# Mutations in a minibinder against a Chloroflexota peroxiredoxin

Target, a thioredoxin-dependent peroxiredoxin from a Chloroflexota bacterium: MDLRLDVGDTAPDFQVPSTGGGDFSLADGVTAGRVLLAFYPKSFTSGCTHEMEVLRFLHPRFAGAGVSILGVSVDNLQTQQRFKKTLGLPFELLADDQTAAQALDCLRDSGKAERDVYVIGPGRRIEFAIHKLDPRNEDQYRQLLDAVNADTEGL

Starting 88-residue binder: DEDDDDEDDEEDDKISELADRFFDAFEEILEEKPPGGNFEEVIYEALYETFEKFKGEGVDEKALKKVYKFFLRIFADRFLFALRRRLR

Predicted starting complex, target first:
Amino acid sequence: MDLRLDVGDTAPDFQVPSTGGGDFSLADGVTAGRVLLAFYPKSFTSGCTHEMEVLRFLHPRFAGAGVSILGVSVDNLQTQQRFKKTLGLPFELLADDQTAAQALDCLRDSGKAERDVYVIGPGRRIEFAIHKLDPRNEDQYRQLLDAVNADTEGL
Amino acid sequence: DEDDDDEDDEEDDKISELADRFFDAFEEILEEKPPGGNFEEVIYEALYETFEKFKGEGVDEKALKKVYKFFLRIFADRFLFALRRRLR
Repeated sequence: MDLRLDVGDTAPDFQVPSTGGGDFSLADGVTAGRVLLAFYPKSFTSGCTHEMEVLRFLHPRFAGAGVSILGVSVDNLQTQQRFKKTLGLPFELLADDQTAAQALDCLRDSGKAERDVYVIGPGRRIEFAIHKLDPRNEDQYRQLLDAVNADTEGL
Repeated sequence: DEDDDDEDDEEDDKISELADRFFDAFEEILEEKPPGGNFEEVIYEALYETFEKFKGEGVDEKALKKVYKFFLRIFADRFLFALRRRLR
């Protein structure tokens, strides 16, 4: 099956609740800079937890490059708030109702999001993507840092 | 094939849903603790009390032990991370 979205395409807009309060809109989110949307299947699972812990560690490097991290999964807002609190995340989580996963063409048959990661810039342009990120593959995190021209020292 | 891409696995869903419920109960227990004292000790006490609560409710003990160890590891890593930031 061919991918609907690729690097260079315009991602459809979406609007879903955020752990930071109110709704996150992709259109609004990319006005101040780039966003990294890290989709994951389900909060409180081993792989998803490790992925968020790595992004927590790398957060200053992404922030230094002007990239805002958002974790996204089909979980309700209360679950996302508990997951954020558990891990001490310095970035917000989005409580998707499948709308965001559908917009980025990463919804699994199970109704969960695939572990896809997108870097999206102004105009909702997809600037980089990793499909089916392996949460324990350090090279893939280095690829994300490289894609946004962030510091990769020590990786 | 156990945990690598296991987020569609029924067992992992069971574990993750228990973890979510576990954290919710943990927060209630933690809120009842007196203020002050050693935060690390208070958190580990609340985690243990939460474990005993769920054990007393008859939750599957194998799954509960996995959840308890999951939170023990997470908070141990968070305490180590906080210490490294202060030493920089």

The target site combines a hydrophobic patch (Phe44, Thr49, Thr86, Leu87) with basic residues (Lys42, Arg56, Arg82, Lys85, Lys112) and the acidic Glu53. The binder meets it with helices 1 and 3. All structures and binding outcomes here are computed predictions, not experimental measurements. Each variant mutates the best binder so far, called the parent.

## D20E, F23W and F75L

Together, D20E, F23W and F75L are predicted to weaken binding greatly. In helix 1, Asp20 bonds to target Thr79 and Arg82, and Phe23 rests against Arg82, Lys85 and Thr86. Phe75, in helix 3, only grazes Thr86. The variant cannot be placed reliably, and no single mutation can be blamed.

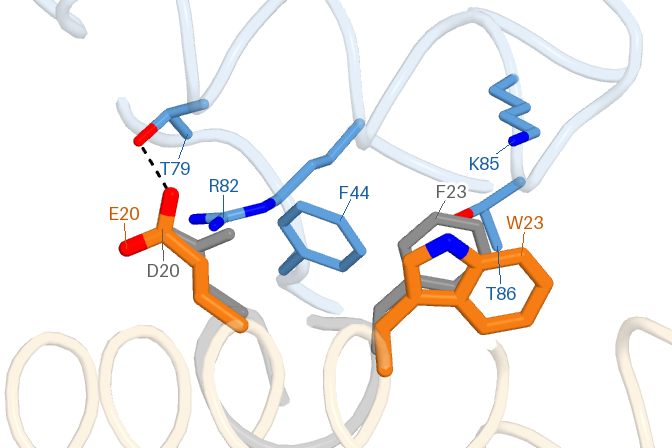
D20E and F23W near target Phe44, Thr79, Arg82, Lys85 and Thr86, with old side chains gray, new ones orange and target residues blue. Throughout, dashed lines are the polar contacts of just the one model drawn; the description keeps to bonds found in a majority of the models.

## F23M

F23M alone ranks far worse than the parent and yields no dependable model of the complex. Methionine is hydrophobic but flexible, so the surface formed by target Arg82, Lys85 and Thr86 may need phenylalanine's particular flat shape.

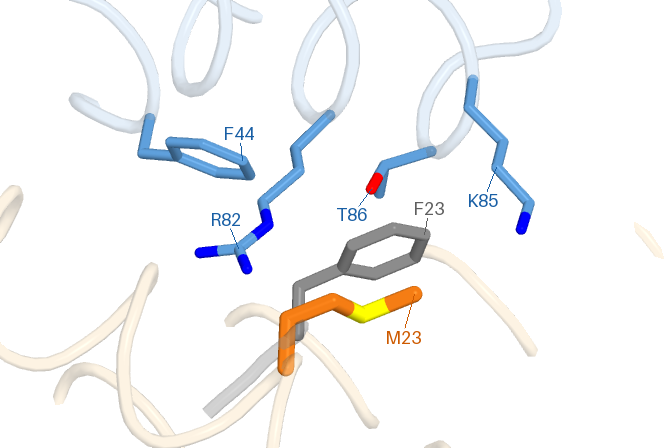
F23M beside target Phe44, Arg82, Lys85 and Thr86.

## E7D, E17Y and E27I

Predicted binding falls sharply with E7D, E17Y and E27I, all in helix 1. The shorter Asp7 pairs with target Arg108, whereas Glu7 reaches Pro41, Lys112 and Arg115. Tyr17 and Ile27 give up salt bridges to target Lys42 and Lys85. The binder shifts and its Asp8 loses its partners, which new contacts nearby apparently do not offset.

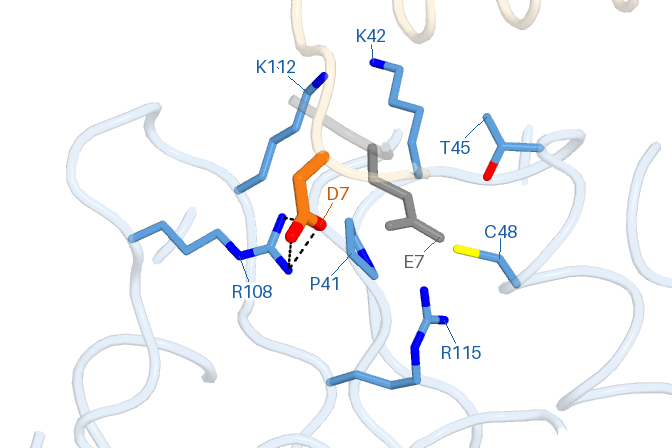
E7D with target residues including Pro41, Arg108, Lys112 and Arg115.

## D5Y, D13Y and S16M

The variant carrying D5Y, D13Y and S16M ranks far worse. Loop residue Asp5 has no lasting contact, but in helix 1 Asp13 pairs with target Lys112 and Ser16 nestles against Lys42, Phe44 and Thr45. No reliable complex emerges; lost charge and added bulk are both plausible causes.

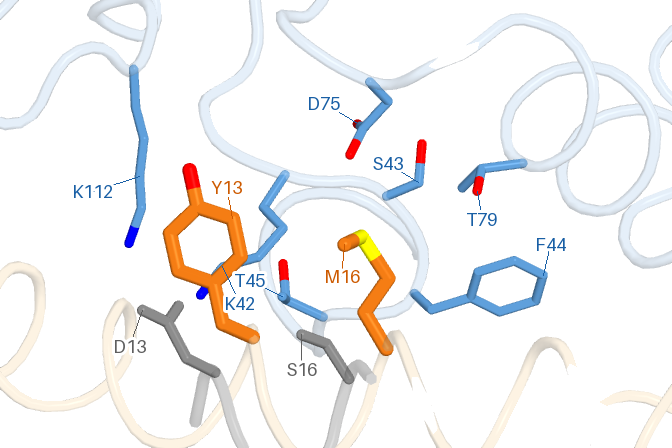
S16M and D13Y near target Lys42, Phe44, Thr45 and Lys112.

## F81E

F81E is predicted to strengthen binding. Phe81, in helix 3, makes no stable contact, whereas glutamate forms a salt bridge with target Arg56. Its charge may also ease repulsion between that arginine and binder Arg78. This variant becomes the parent.

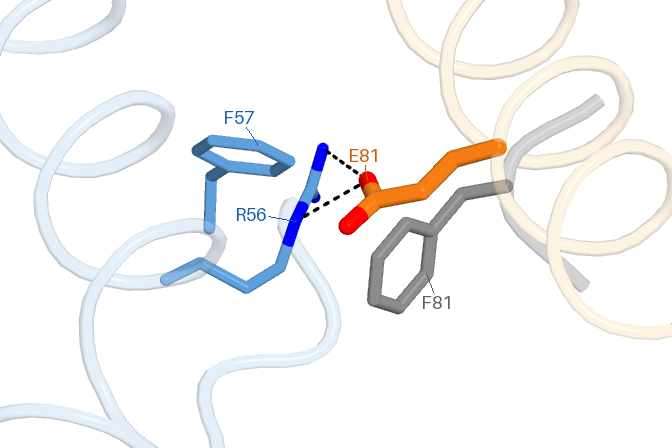
F81E beside target Arg56 and Phe57.

## R78Q

R78Q ranks far worse than the new parent. Arg78, in helix 3, hydrogen-bonds to the backbone of target Lys85 and Thr86 and lies against Leu87. Of these contacts, glutamine keeps only the Thr86 bond, and binder Ile74 also loses target Thr49. Arginine's reach and multiple hydrogen-bond donors seem to outweigh the like charge of target Arg56.

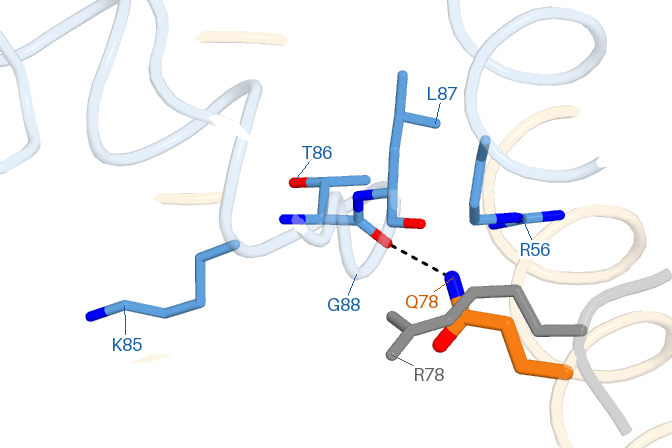
R78Q with target Arg56, Lys85, Thr86, Leu87 and Gly88.

## D20S, F70L and D77R

Combining D20S, F70L and D77R improves predicted binding. In helix 3, Arg77 turns a like-charge encounter with target Glu53 into a salt bridge, while Leu70 keeps the contacts with Phe44 and Thr49. Ser20 gives up aspartate's polar bonds but still touches target Arg82. The binder shifts, and its Asp9 takes over from Asp8 at target Lys112. The charge reversal is a plausible, unisolated cause of the gain. All three mutations carry forward.

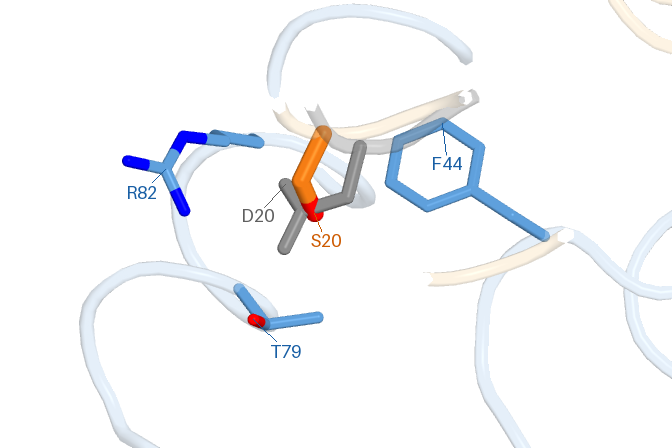
D20S near target Phe44, Thr79 and Arg82.

## D24G

With D24G, the ranking is essentially unchanged. Glycine removes a helix 1 salt bridge to target Arg82, but binder Ser20 gains hydrogen bonds to Thr79 and Arg82, which may compensate. The parent keeps Asp24.

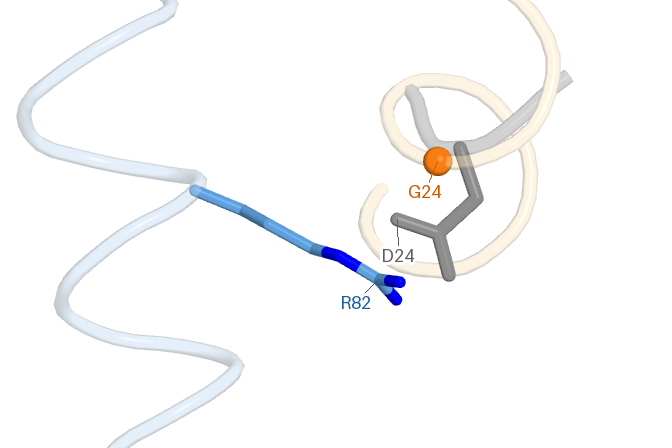
D24G beside target Arg82.

## D3N, K33L and A76E

D3N, K33L and A76E leave predicted binding about the same. Positions 3 and 33 lie in loops and position 76 in helix 3, and none engages the target consistently before or after mutation. They are not carried forward.

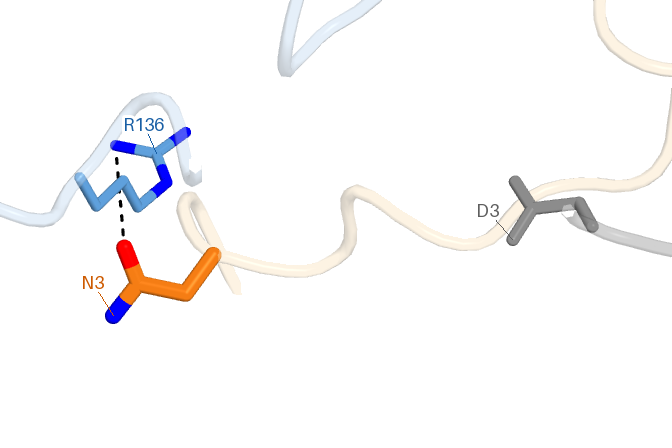
D3N with target Arg136, the old binder overlaid on the new pose.

## I74N, F75L and E81K

A large loss of predicted binding follows I74N, F75L and E81K, all in helix 3. Asparagine replaces a hydrophobic residue set against target Thr49, Thr86 and Leu87, and lysine reverses the charge that pairs with Arg56. Either could matter, as could the more peripheral F75L, but the placement is too uncertain to tell.

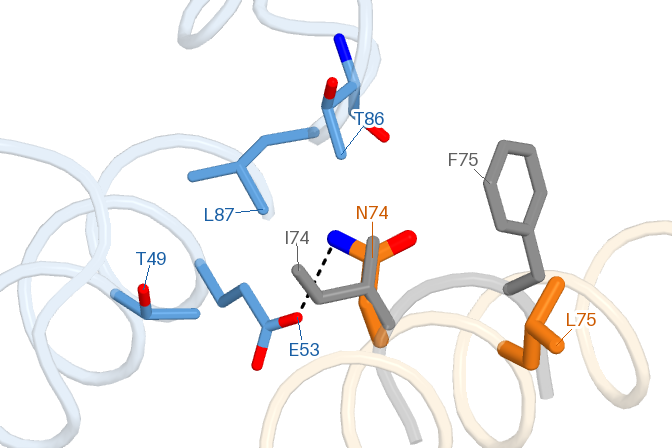
I74N and F75L near target Thr49, Glu53, Thr86 and Leu87.

## D12S, R78K and E81L

D12S, R78K and E81L together rank far worse. Lys78 keeps target Thr86 and Leu87 but loses the backbone bond to Lys85, as glutamine does. Leu81 cannot form the salt bridge to target Arg56, and in helix 1 Ser12 touches Lys42 instead of Thr45. The lost polar bonds probably contribute.

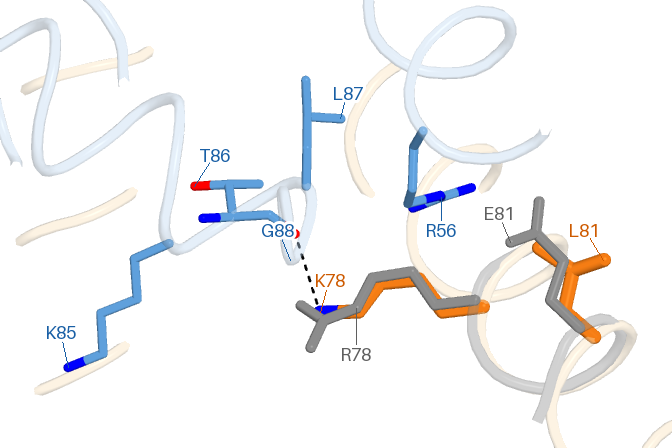
R78K and E81L with target Arg56, Lys85, Thr86 and Leu87.

## D12N, D24N and L70W

Binding is predicted to be much weaker with D12N, D24N and L70W. The larger Trp70 adds contacts with target Phe83 and Thr86, Asn12 nearly leaves Thr45, and Asn24 trades the Arg82 salt bridge for a hydrogen bond. Binder Asp9 and Asp13 lose salt bridges to target Lys112 and Lys42, respectively, which may outweigh the extra packing.

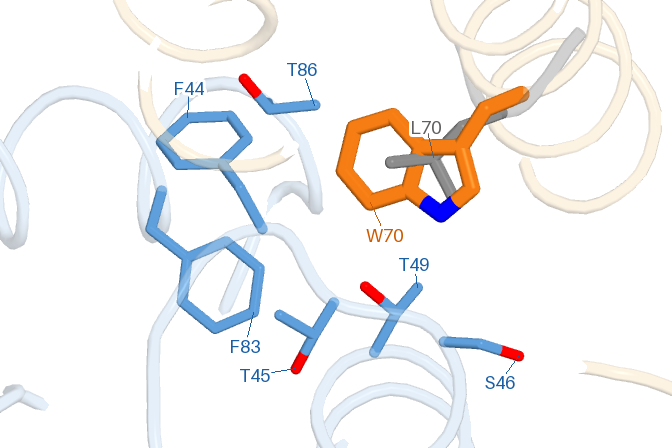
L70W among target residues including Phe44, Thr49, Phe83 and Thr86.

## S20E, I74K and R78H

The combination of S20E, I74K and R78H ranks far worse, with no trustworthy placement. Glutamate adds bulk near target Arg82, lysine brings charge to the hydrophobic patch, and histidine lacks arginine's reach toward the backbone of Lys85 and Thr86. Their effects cannot be separated.

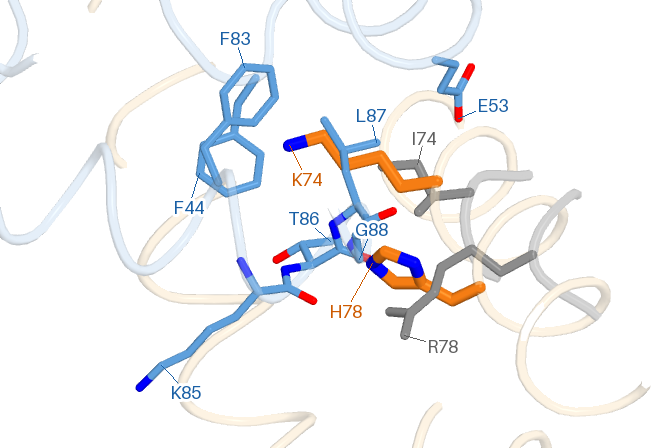
R78H and I74K near target Phe44, Lys85, Thr86 and Leu87, the variant overlaid on the parent's pose.

## I74V

I74V by itself is predicted to weaken binding severely, leaving the binder's position unresolved. Valine is just one carbon smaller than isoleucine, which suggests that the space between target Thr49, Thr86 and Leu87 needs a close fit as well as hydrophobicity.

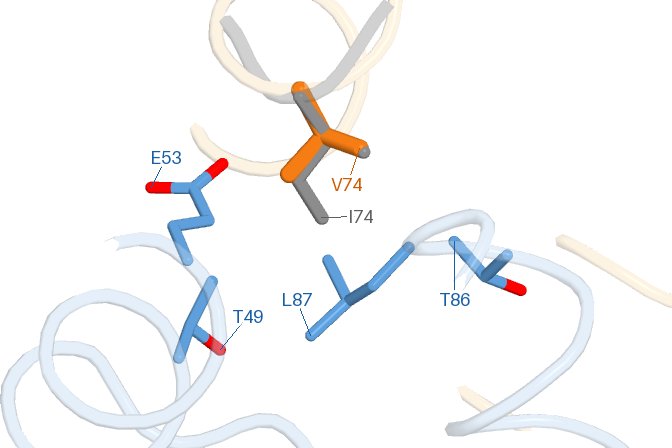
I74V with target Thr49, Glu53, Thr86 and Leu87.

## D9E, D24A and I74V

This variant, with D9E, D24A and I74V, ranks far worse. In the parent, Asp9 and Asp24 pair with target Lys112 and Arg82, but no credible model shows what replaces those contacts. I74V alone suffices for such a loss, so little can be inferred about the other mutations.

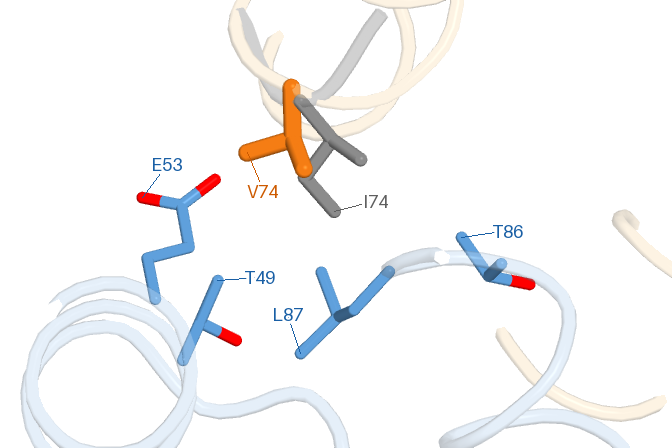
I74V in this combination, near target Thr49, Glu53, Thr86 and Leu87.

## The best design and what the target wants

The best design carries D20S, F70L, D77R and F81E. It ranks far better than the start, and its interface is predicted with confidence.

Final sequence: DEDDDDEDDEEDDKISELASRFFDAFEEILEEKPPGGNFEEVIYEALYETFEKFKGEGVDEKALKKVYKLFLRIFARRFLEALRRRLR

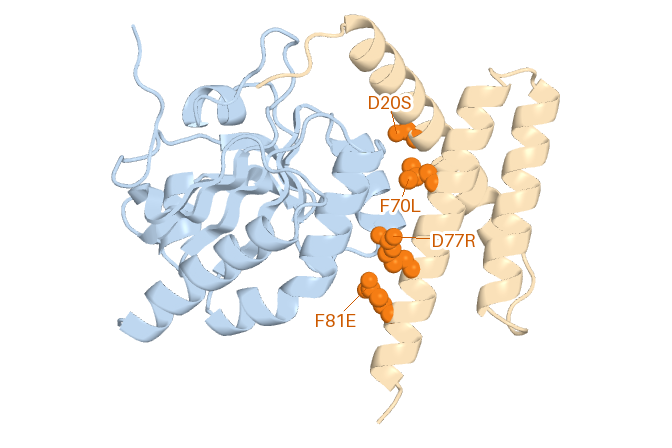
The whole final complex, with the target pale blue, the binder pale orange and side chains that differ from the start as orange spheres.

The predictions favor a closely fitted hydrophobic center: binder Phe23 against target Arg82, Lys85 and Thr86, and Ile74 against Thr49, Thr86 and Leu87. Binder Leu70 and Phe71 cover target Phe44, and Arg78 bonds to the backbone of Lys85 and Thr86.

Around this center, the predictions favor complementary charge. Binder Glu81 pairs with target Arg56 and, on less direct evidence, Arg77 suits Glu53, while Asp9 and Asp13 serve the Lys42 and Lys112 region. Small serine is accommodated at binder position 20, and position 24 tolerates glycine.

The clearest changes to avoid are replacements of Phe23, Ile74 or Arg78, where even mild single substitutions sharply weaken predicted binding. Removing acidic residues that face target lysines, or enlarging binder positions 16, 20 and 70, also looks unfavorable, although those changes appear only in combinations.